# Walking a nanobody across CutA1

The target is a CutA1 divalent ion tolerance family protein from Pseudomonadota.

Target sequence: MIGDLPGDGSDIRLVYCPFADEEEARTIARTVVREQLAACANIMAPALAICHWQGELTETAEVPVLFKTALPQSKALVARIVHLHSYDEPAVLVLPVDYCPPSFRAWVMGQTLAID

Starting nanobody, numbered sequentially rather than by an antibody scheme: EVQLVESGGGVVQPGRSLRLSCAASGFTGIIKIVHWVRQAPGKGLEWIGNIGTFGRTYYNPSLKSLVTISRDDSTNTLYLQMNSLRAEDTAIYYCAREYHTFSGSYFDYWGKGTLVTVSS

A model of the two together, with the target as the first chain:
């Protein structure tokens, strides 16, 4: 049962970002977890991105990653992902978390204490 | 001003090696993806390969055994090493930067090219 939610201030954030391929996703995920900018990263199955580009619909295969991090680290994590990403303008989204079990929250906070 | 300048072209004998350089200037950050492309006389553009962040490379399969692309971020320079040159490698060689957004990509900067002539 979900108890009282923290107001807008859950300390946990999800960061969603697709990458050009699995090798890039793995390299960047390992980097940001090693640097303690994210507690973990879920590298997902490939997805098709359907977008307008130059007047046409295009379909591009990408590898989405969902990063789990603490709110204080979220801006640094985003900046690091943008820096490392092969795209000049990648799609990077920060998503709020309404609730998570206290043990998971504590684990995420413990894994993201240092900025190196 | 932002620009890419190729150098290292010239006349070489068949079977020799040659290294081309692509000097980047005016960019405020790291250059993420640069391609090498060539155009032989009377022909269209032929993609050679590219290099991205972390030095990861992709090559045209038909040229993979003959070329190596590398980068030196301390001098902001990209390189194309070509080995066992043949007469059909005579071409103008270009480097070009790919700008890649969340929805698509385009080449935003091209060098003017450097001529390589392979002849006896």
């Amino acid at each position: 049962m979900i108890g009282d939610l923290p107001g807008d201030g859950s300390d946990i954030r999800l960061v969603y970002c697709p990458f050009a391929d699995e090798e890039e996703a793995r390299t960047i995920a390992r980097t940001v977890v090693r640097e303690q900018l994210a507690a973990c990263a879920n590298i997902m199955a490939p997805a098709l991105a359907i977008c307008h580009w130059q007047g046409e619909l295009t379909e591009t295969a990408e590898v989405p990653v969902l990063f789990k991090t603490a709110l204080p680290q979220s801006k640094a994590l985003v900046a690091r992902i943008v820096h490392l990403h092969s795209y000049d303008e990648p799609a990077v989204l920060v998503l709020p978390v309404d609730y998570c079990p206290p043990s998971f929250r504590a684990w995420v906070m413990g894994q993201t204490l240092a900025i190196d | 001003e932002v620009q890419l300048v190729e150098s290292g072209g010239g006349v070489v004998q068949p079977g020799r090696s040659l290294r081309l350089s692509c000097a980047a200037s005016g960019f405020t950050g790291i250059i993420k993806i640069v391609h090498w492309v060539r155009q032989a006389p009377g022909k269209g553009l032929e993609w050679i390969g590219n290099i991205g962040t972390f030095g990861r490379t992709y090559y045209n399969p038909s040229l993979k055994s003959l070329v190596t692309i590398s980068r030196d971020d301390s001098t902001n320079t990209l390189y194309l090493q070509m080995n066992s040159l043949r007469a059909e490698d005579t071409a103008i060689y270009y480097c070009a930067r790919e700008y890649h957004t969340f929805s698509g990509s385009y080449f935003d900067y091209w060098g003017k090219g450097t001529l390589v002539t392979v002849s006896s």

All structures and binding effects described here are computed predictions, not measurements.

## The target's helices and its D88–E89 loop

The first mutant is F54L + S103Y. Binder F54, in CDR2, rests against target T27, I28 and L84, while S103, in CDR3, grazes target C51, H52, W53 and T58. Predicted binding is essentially unchanged, so the starting design remains the current lead. L54 reaches only T27, and Y103 lies against W53. A loss at one site may offset a gain at the other.

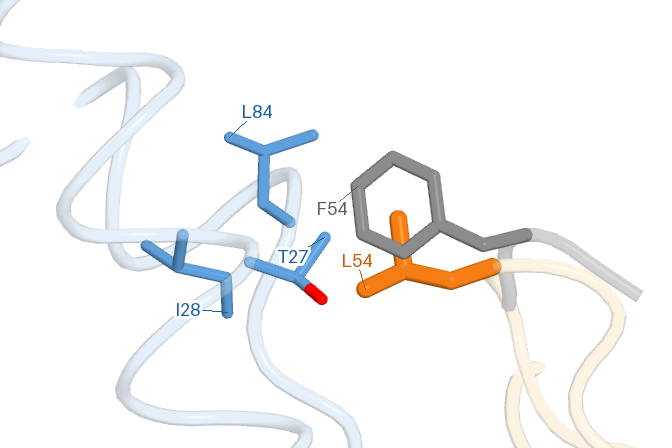
F54L beside target T27, I28 and L84, with the old side chain gray, the new one orange and target residues blue. Throughout, dashed lines are the polar contacts of just the one model drawn; the description keeps to bonds found in a majority of the models.

H100R + F102H alters CDR3, where H100 touches target Y87 and pairs its backbone with D88 and E89, and F102 contacts target E89 and A91. The mutant outperforms in silico and becomes the current lead. The backbone hydrogen bonds persist, binder R97 gains a salt bridge to D88, and binder T101 meets target W53. Extra positive charge may suit this acidic loop, though neither swap is tested alone.

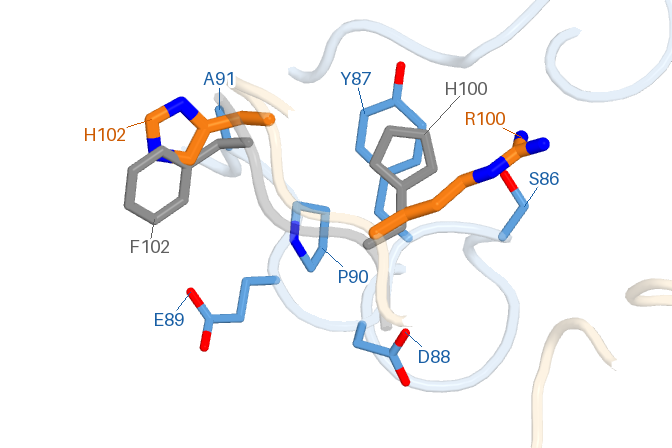
H100R + F102H along the target loop from S86 to A91.

In R56Y + S103Y, the CDR2 arginine being replaced forms salt bridges with target D21 and E23; the serine touches target C51 and bonds to T58 through its backbone. The predicted effect is strongly negative. Y56 hydrogen-bonds to target T27 and Y103 to target E89, but these additions apparently cannot repay the lost salt bridges.

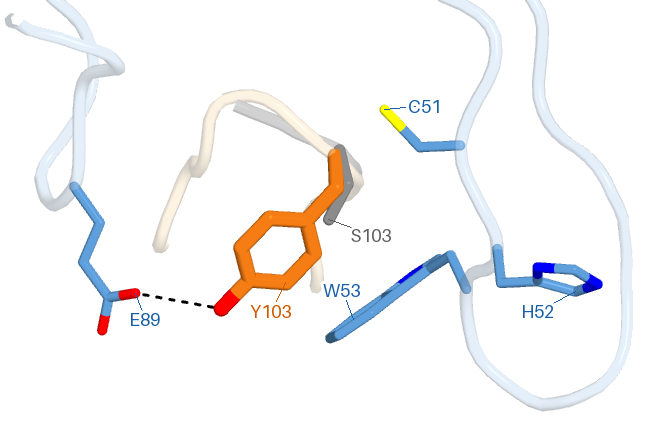
S103Y near target C51, H52, W53 and E89.

R56E + G104E reverses the charge facing target D21 and E23 and replaces a CDR3 glycine that skims target W53. It is a far poorer predicted binder. E104 hydrogen-bonds to target Q54, but E56 finds no lasting partner, plausibly because the acidic patch repels it.

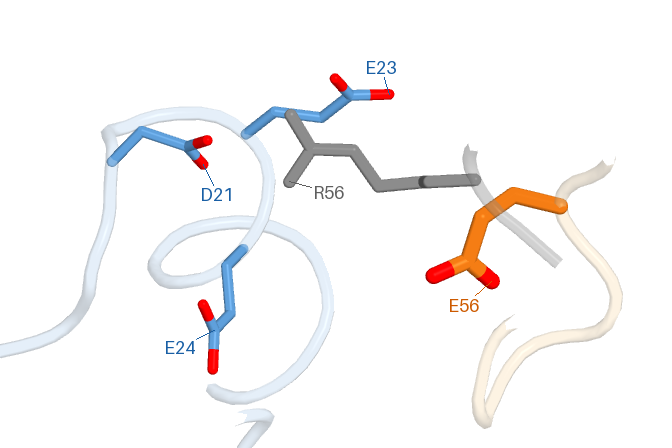
R56E opposite target D21, E23 and E24.

R56H + R100H changes the same salt-bridging arginine and restores histidine beside target Y87. The pair underperforms badly in silico. H100 keeps the contacts R100 makes, whereas H56 offers only a hydrogen bond to target E23. A shorter, mostly neutral side chain probably serves the acidic patch poorly.

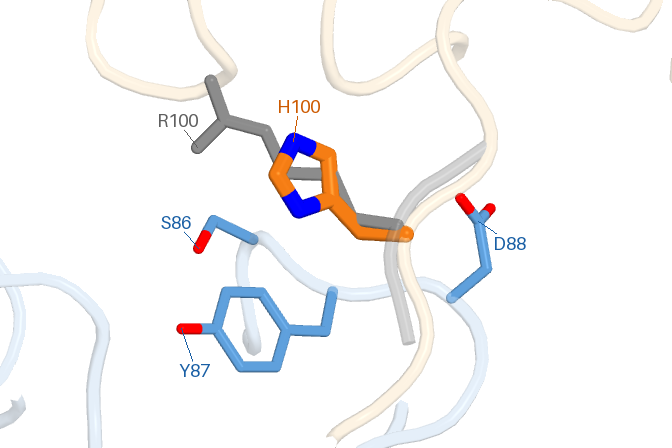
R100H next to target S86, Y87 and D88.

## The helix end near target H85 and the strand at W53

I30Y + K32I moves to CDR1. I30 brushes target H83, while K32 hydrogen-bonds to the backbone of target V82, H85 and Y87. The swaps are predicted to weaken binding greatly. No reliable arrangement of the complex emerges, so new contacts cannot be read. Isoleucine has no amine to offer the carbonyls at a helix end, which may explain the loss.

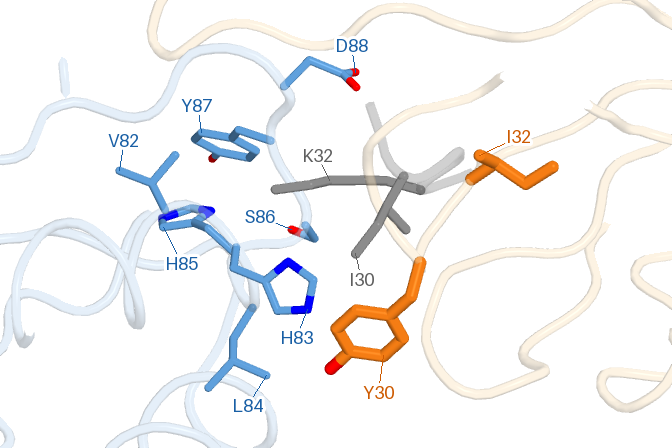
I30Y + K32I with target residues V82 through D88.

I30Q + K32Y revisits those positions, one at the edge of target H83 and the other bonded to the target backbone. The predicted effect is again strongly negative, and the binder's placement is uncertain. Tyrosine can donate a hydrogen bond, but its bulky, uncharged ring seems a poor substitute for lysine.

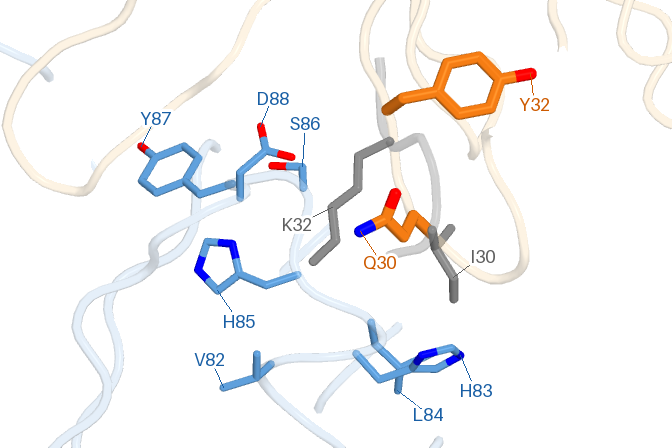
I30Q + K32Y by the target stretch from V82 to D88.

G55D + Y106I combines a CDR2 position lacking steady target contact with a CDR3 position that leans on target W53. This is a better predicted binder and becomes the current lead. D55 still has no stable partner, and I106 stays against W53. Binder S105 gains a backbone hydrogen bond to W53, and binder K32 bonds to the backbone of target H83. The benefit may come indirectly, from how the loops settle.

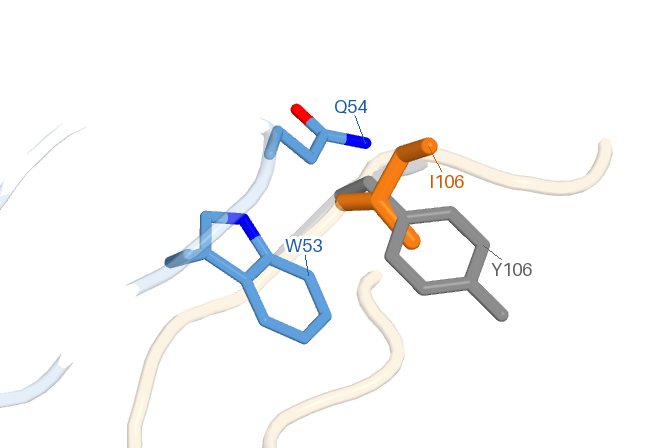
Y106I beside target W53 and Q54.

## Around target S86, L84 and E23

In I33F + R100L, the CDR1 isoleucine only grazes target S86, while the arginine touches target Y87 and pairs with the D88–E89 backbone. The mutant underperforms by a wide margin in silico. F33 presses on S86 and L100 preserves the old contacts, but binder K32 loses its bond to target H83. Crowding beside K32 or lost positive charge could contribute; the contacts leave this unsettled.

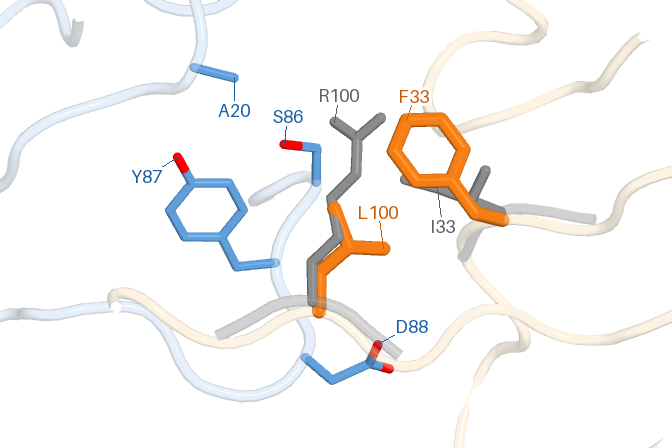
I33F + R100L near target A20, S86, Y87 and D88.

F54V + S105N replaces the ring covering target T27, I28 and L84, along with the serine whose backbone bonds to target W53. Binding is predicted to weaken sharply. N105 retains that bond, but V54 scarcely reaches T27, suggesting that valine is too short for this largely nonpolar patch.

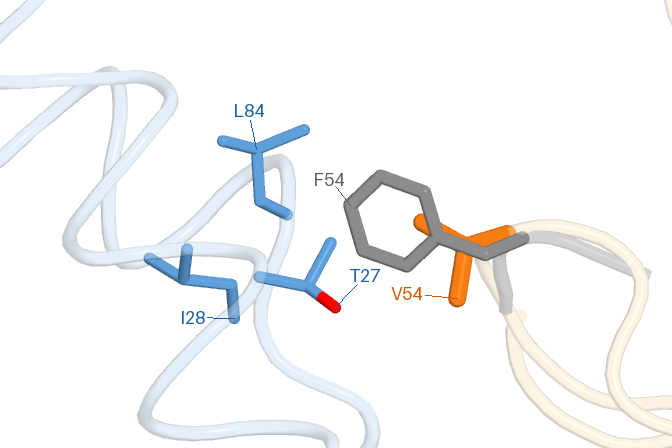
F54V facing target T27, I28 and L84.

K32V + T101V changes the lysine bonded to the target's helix end and a CDR3 threonine touching target W53 and E89. The result is a much poorer predicted binder, with no trustworthy model of the complex. Valine's side chain cannot hydrogen-bond, and the resemblance to earlier K32 mutants points toward the missing lysine.

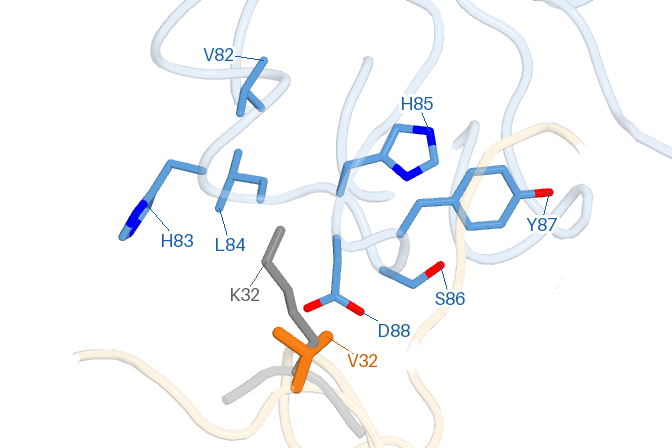
K32V alongside target residues V82 to D88.

With F54M + H102A, the outgoing phenylalanine covers target T27, I28 and L84, and the histidine touches target A91 and pairs with the E89 backbone. The predicted effect is negative. M54 misses I28, while A102 contacts target T60 and Y87 instead of its former partners. Binder R100 also loses its backbone bond to E89, so CDR3 may have slipped.

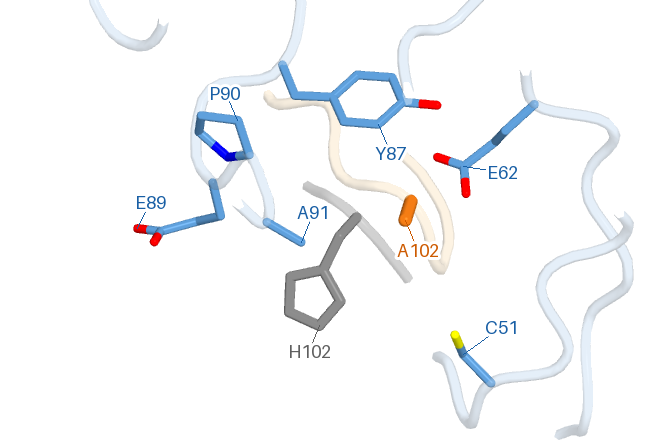
H102A amid target C51, E62, Y87, E89, P90 and A91.

R56K + G104Y keeps a positive charge opposite target D21 and E23 and enlarges the glycine skimming target W53. It underperforms heavily in silico. K56 bridges only to E23; Y104 lies against W53, but binder T101 and S105 lose their contacts with that residue. Charge alone may be insufficient at position 56, since arginine's broad guanidinium group spans neighboring acids more easily.

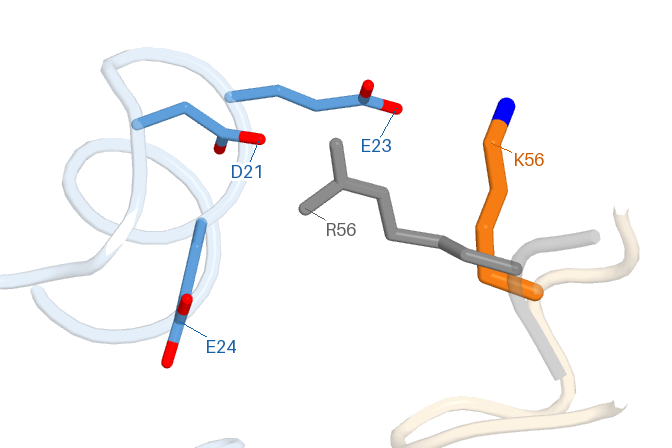
R56K across from target D21, E23 and E24.

## Target C51, W53 and the surrounding interface

S103A + S105P replaces two CDR3 serines: the first touches target C51 and bonds to T58, and the second bonds to target W53. The mutant is a poorer predicted binder. A103 gains W53 but loses T58, and P105 keeps its backbone bond. The salt bridge from binder R97 to target D88 disappears, perhaps because proline constrains the loop.

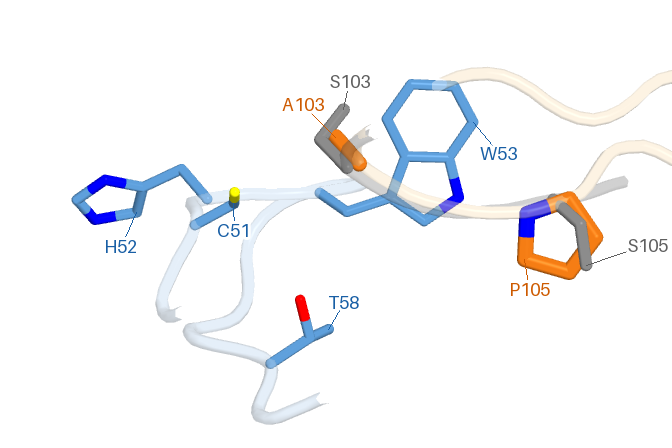
S103A + S105P by target C51, H52, W53 and T58.

R100N + S103Y exchanges the arginine lying along target Y87 to E89 and the serine at target C51 and T58. These swaps are predicted to weaken binding. Both positions keep their contacts, and Y103 adds target W53 and E89, although binder T101 leaves W53. The contacts give no clear explanation, but lost charge near the acidic loop may matter.

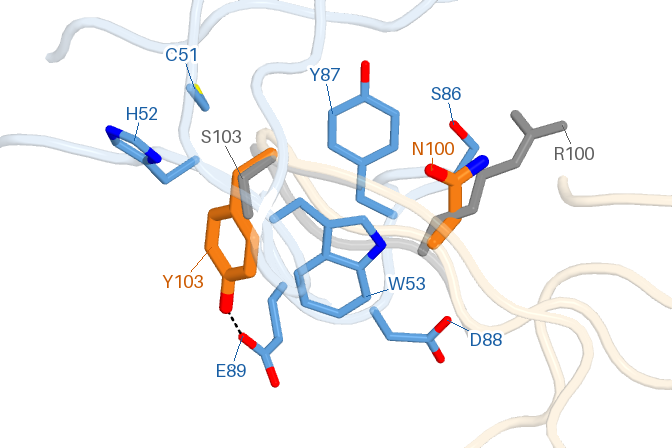
R100N + S103Y with target C51 to W53 and S86 to E89.

F54S + I106H puts polar residues where phenylalanine meets target T27, I28 and L84 and isoleucine meets target W53. The predicted effect is large and negative. S54 makes no sustained contact, and H106 merely brushes target W53 and Q54. Losing hydrophobic packing at both sites is the likely cause.

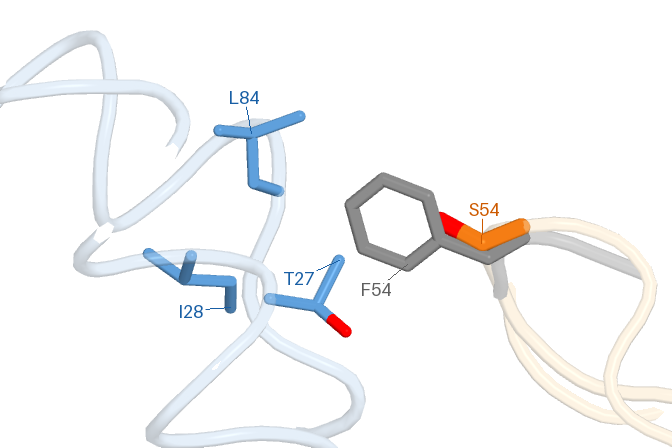
F54S near target T27, I28 and L84.

In T101I + S103D, the threonine starts against target W53 and E89, and the serine against target C51 and T58. The pair underperforms in silico. I101 keeps its partners, but D103 loses the T58 bond, and binder R97 and S105 let go of target D88 and W53, respectively. An added acid may unsettle CDR3 on this negatively charged surface.

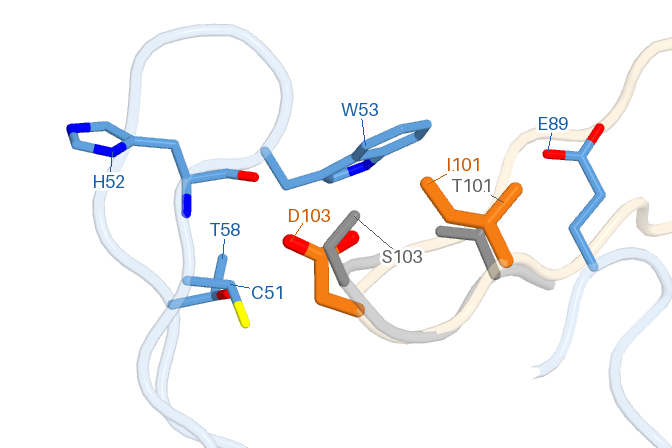
T101I + S103D around target C51, W53, T58 and E89.

I33T + S103A changes the isoleucine grazing target S86 and, again, the serine at target C51 and T58. It is predicted to strengthen binding and becomes the current lead. T33 remains marginal to the interface, while A103 adds target W53 and this time keeps the T58 bond. The contrast with S103A + S105P suggests that the accompanying swap matters, so alanine cannot take sole credit.

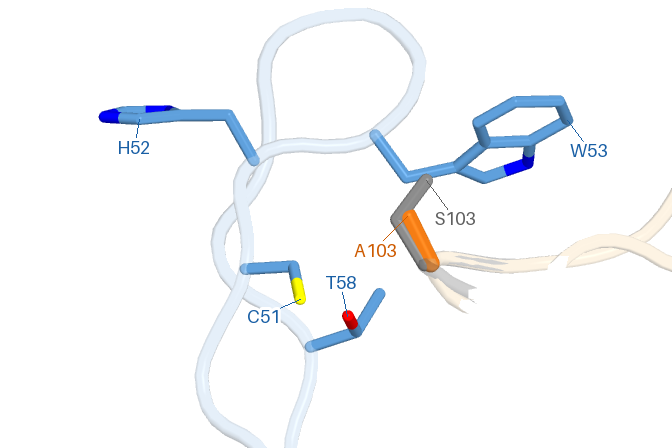
S103A beside target C51, H52, W53 and T58.

K32Y + Y99N replaces the lysine bonded to target V82, H83, H85 and Y87, and a CDR3 tyrosine that rests on target D88 and E89 and hydrogen-bonds to the latter. It is a far poorer predicted binder, and its position on the target cannot be assigned reliably. Losing the lysine is again a plausible cause, possibly compounded by losing Y99.

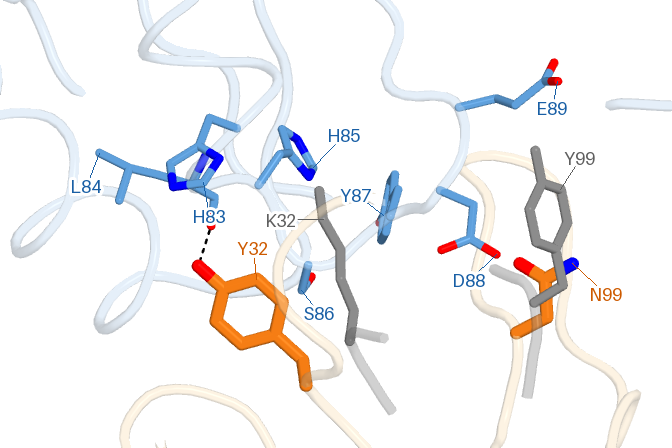
K32Y + Y99N along target residues H83 to E89.

## The whole interface

The best design overall carries I33T + G55D + H100R + F102H + S103A + Y106I. It far outperforms the starting nanobody in silico, and its interface is modelled with confidence.

Final sequence: EVQLVESGGGVVQPGRSLRLSCAASGFTGIIKTVHWVRQAPGKGLEWIGNIGTFDRTYYNPSLKSLVTISRDDSTNTLYLQMNSLRAEDTAIYYCAREYRTHAGSIFDYWGKGTLVTVSS

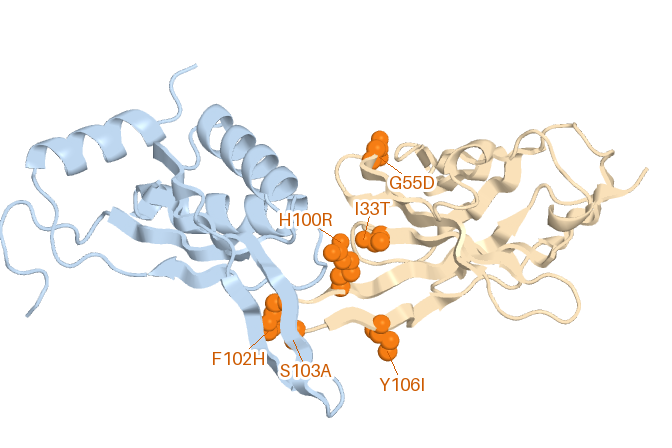
The final complex, with the target pale blue, the binder pale orange and side chains that differ from the start as orange spheres.

The predictions favor a lysine at binder position 32 to engage the backbone around target V82 to Y87, and an arginine at 56 to bridge target D21 and E23. Every mutant replacing either is a far poorer predicted binder. Binder position 54 needs a sizable hydrophobic side chain for target T27, I28 and L84: phenylalanine covers the patch most fully, and leucine may be tolerated.

In CDR3, the models favor backbone pairing from binder positions 100 and 102 to the target's D88–E89 loop, supported by binder R97, Y99 and arginine at 100. Binder T101, a small residue at 103 and a hydrophobic one at 106 gather around target W53.

Because swaps always come in pairs, these preferences are inferences. The predictions argue against replacing binder K32 or R56, placing small residues at 54, or adding acids at 103 and 104 or proline at 105. Tyrosines at 103 or 104 add contacts, yet no mutant carrying one improves predicted binding.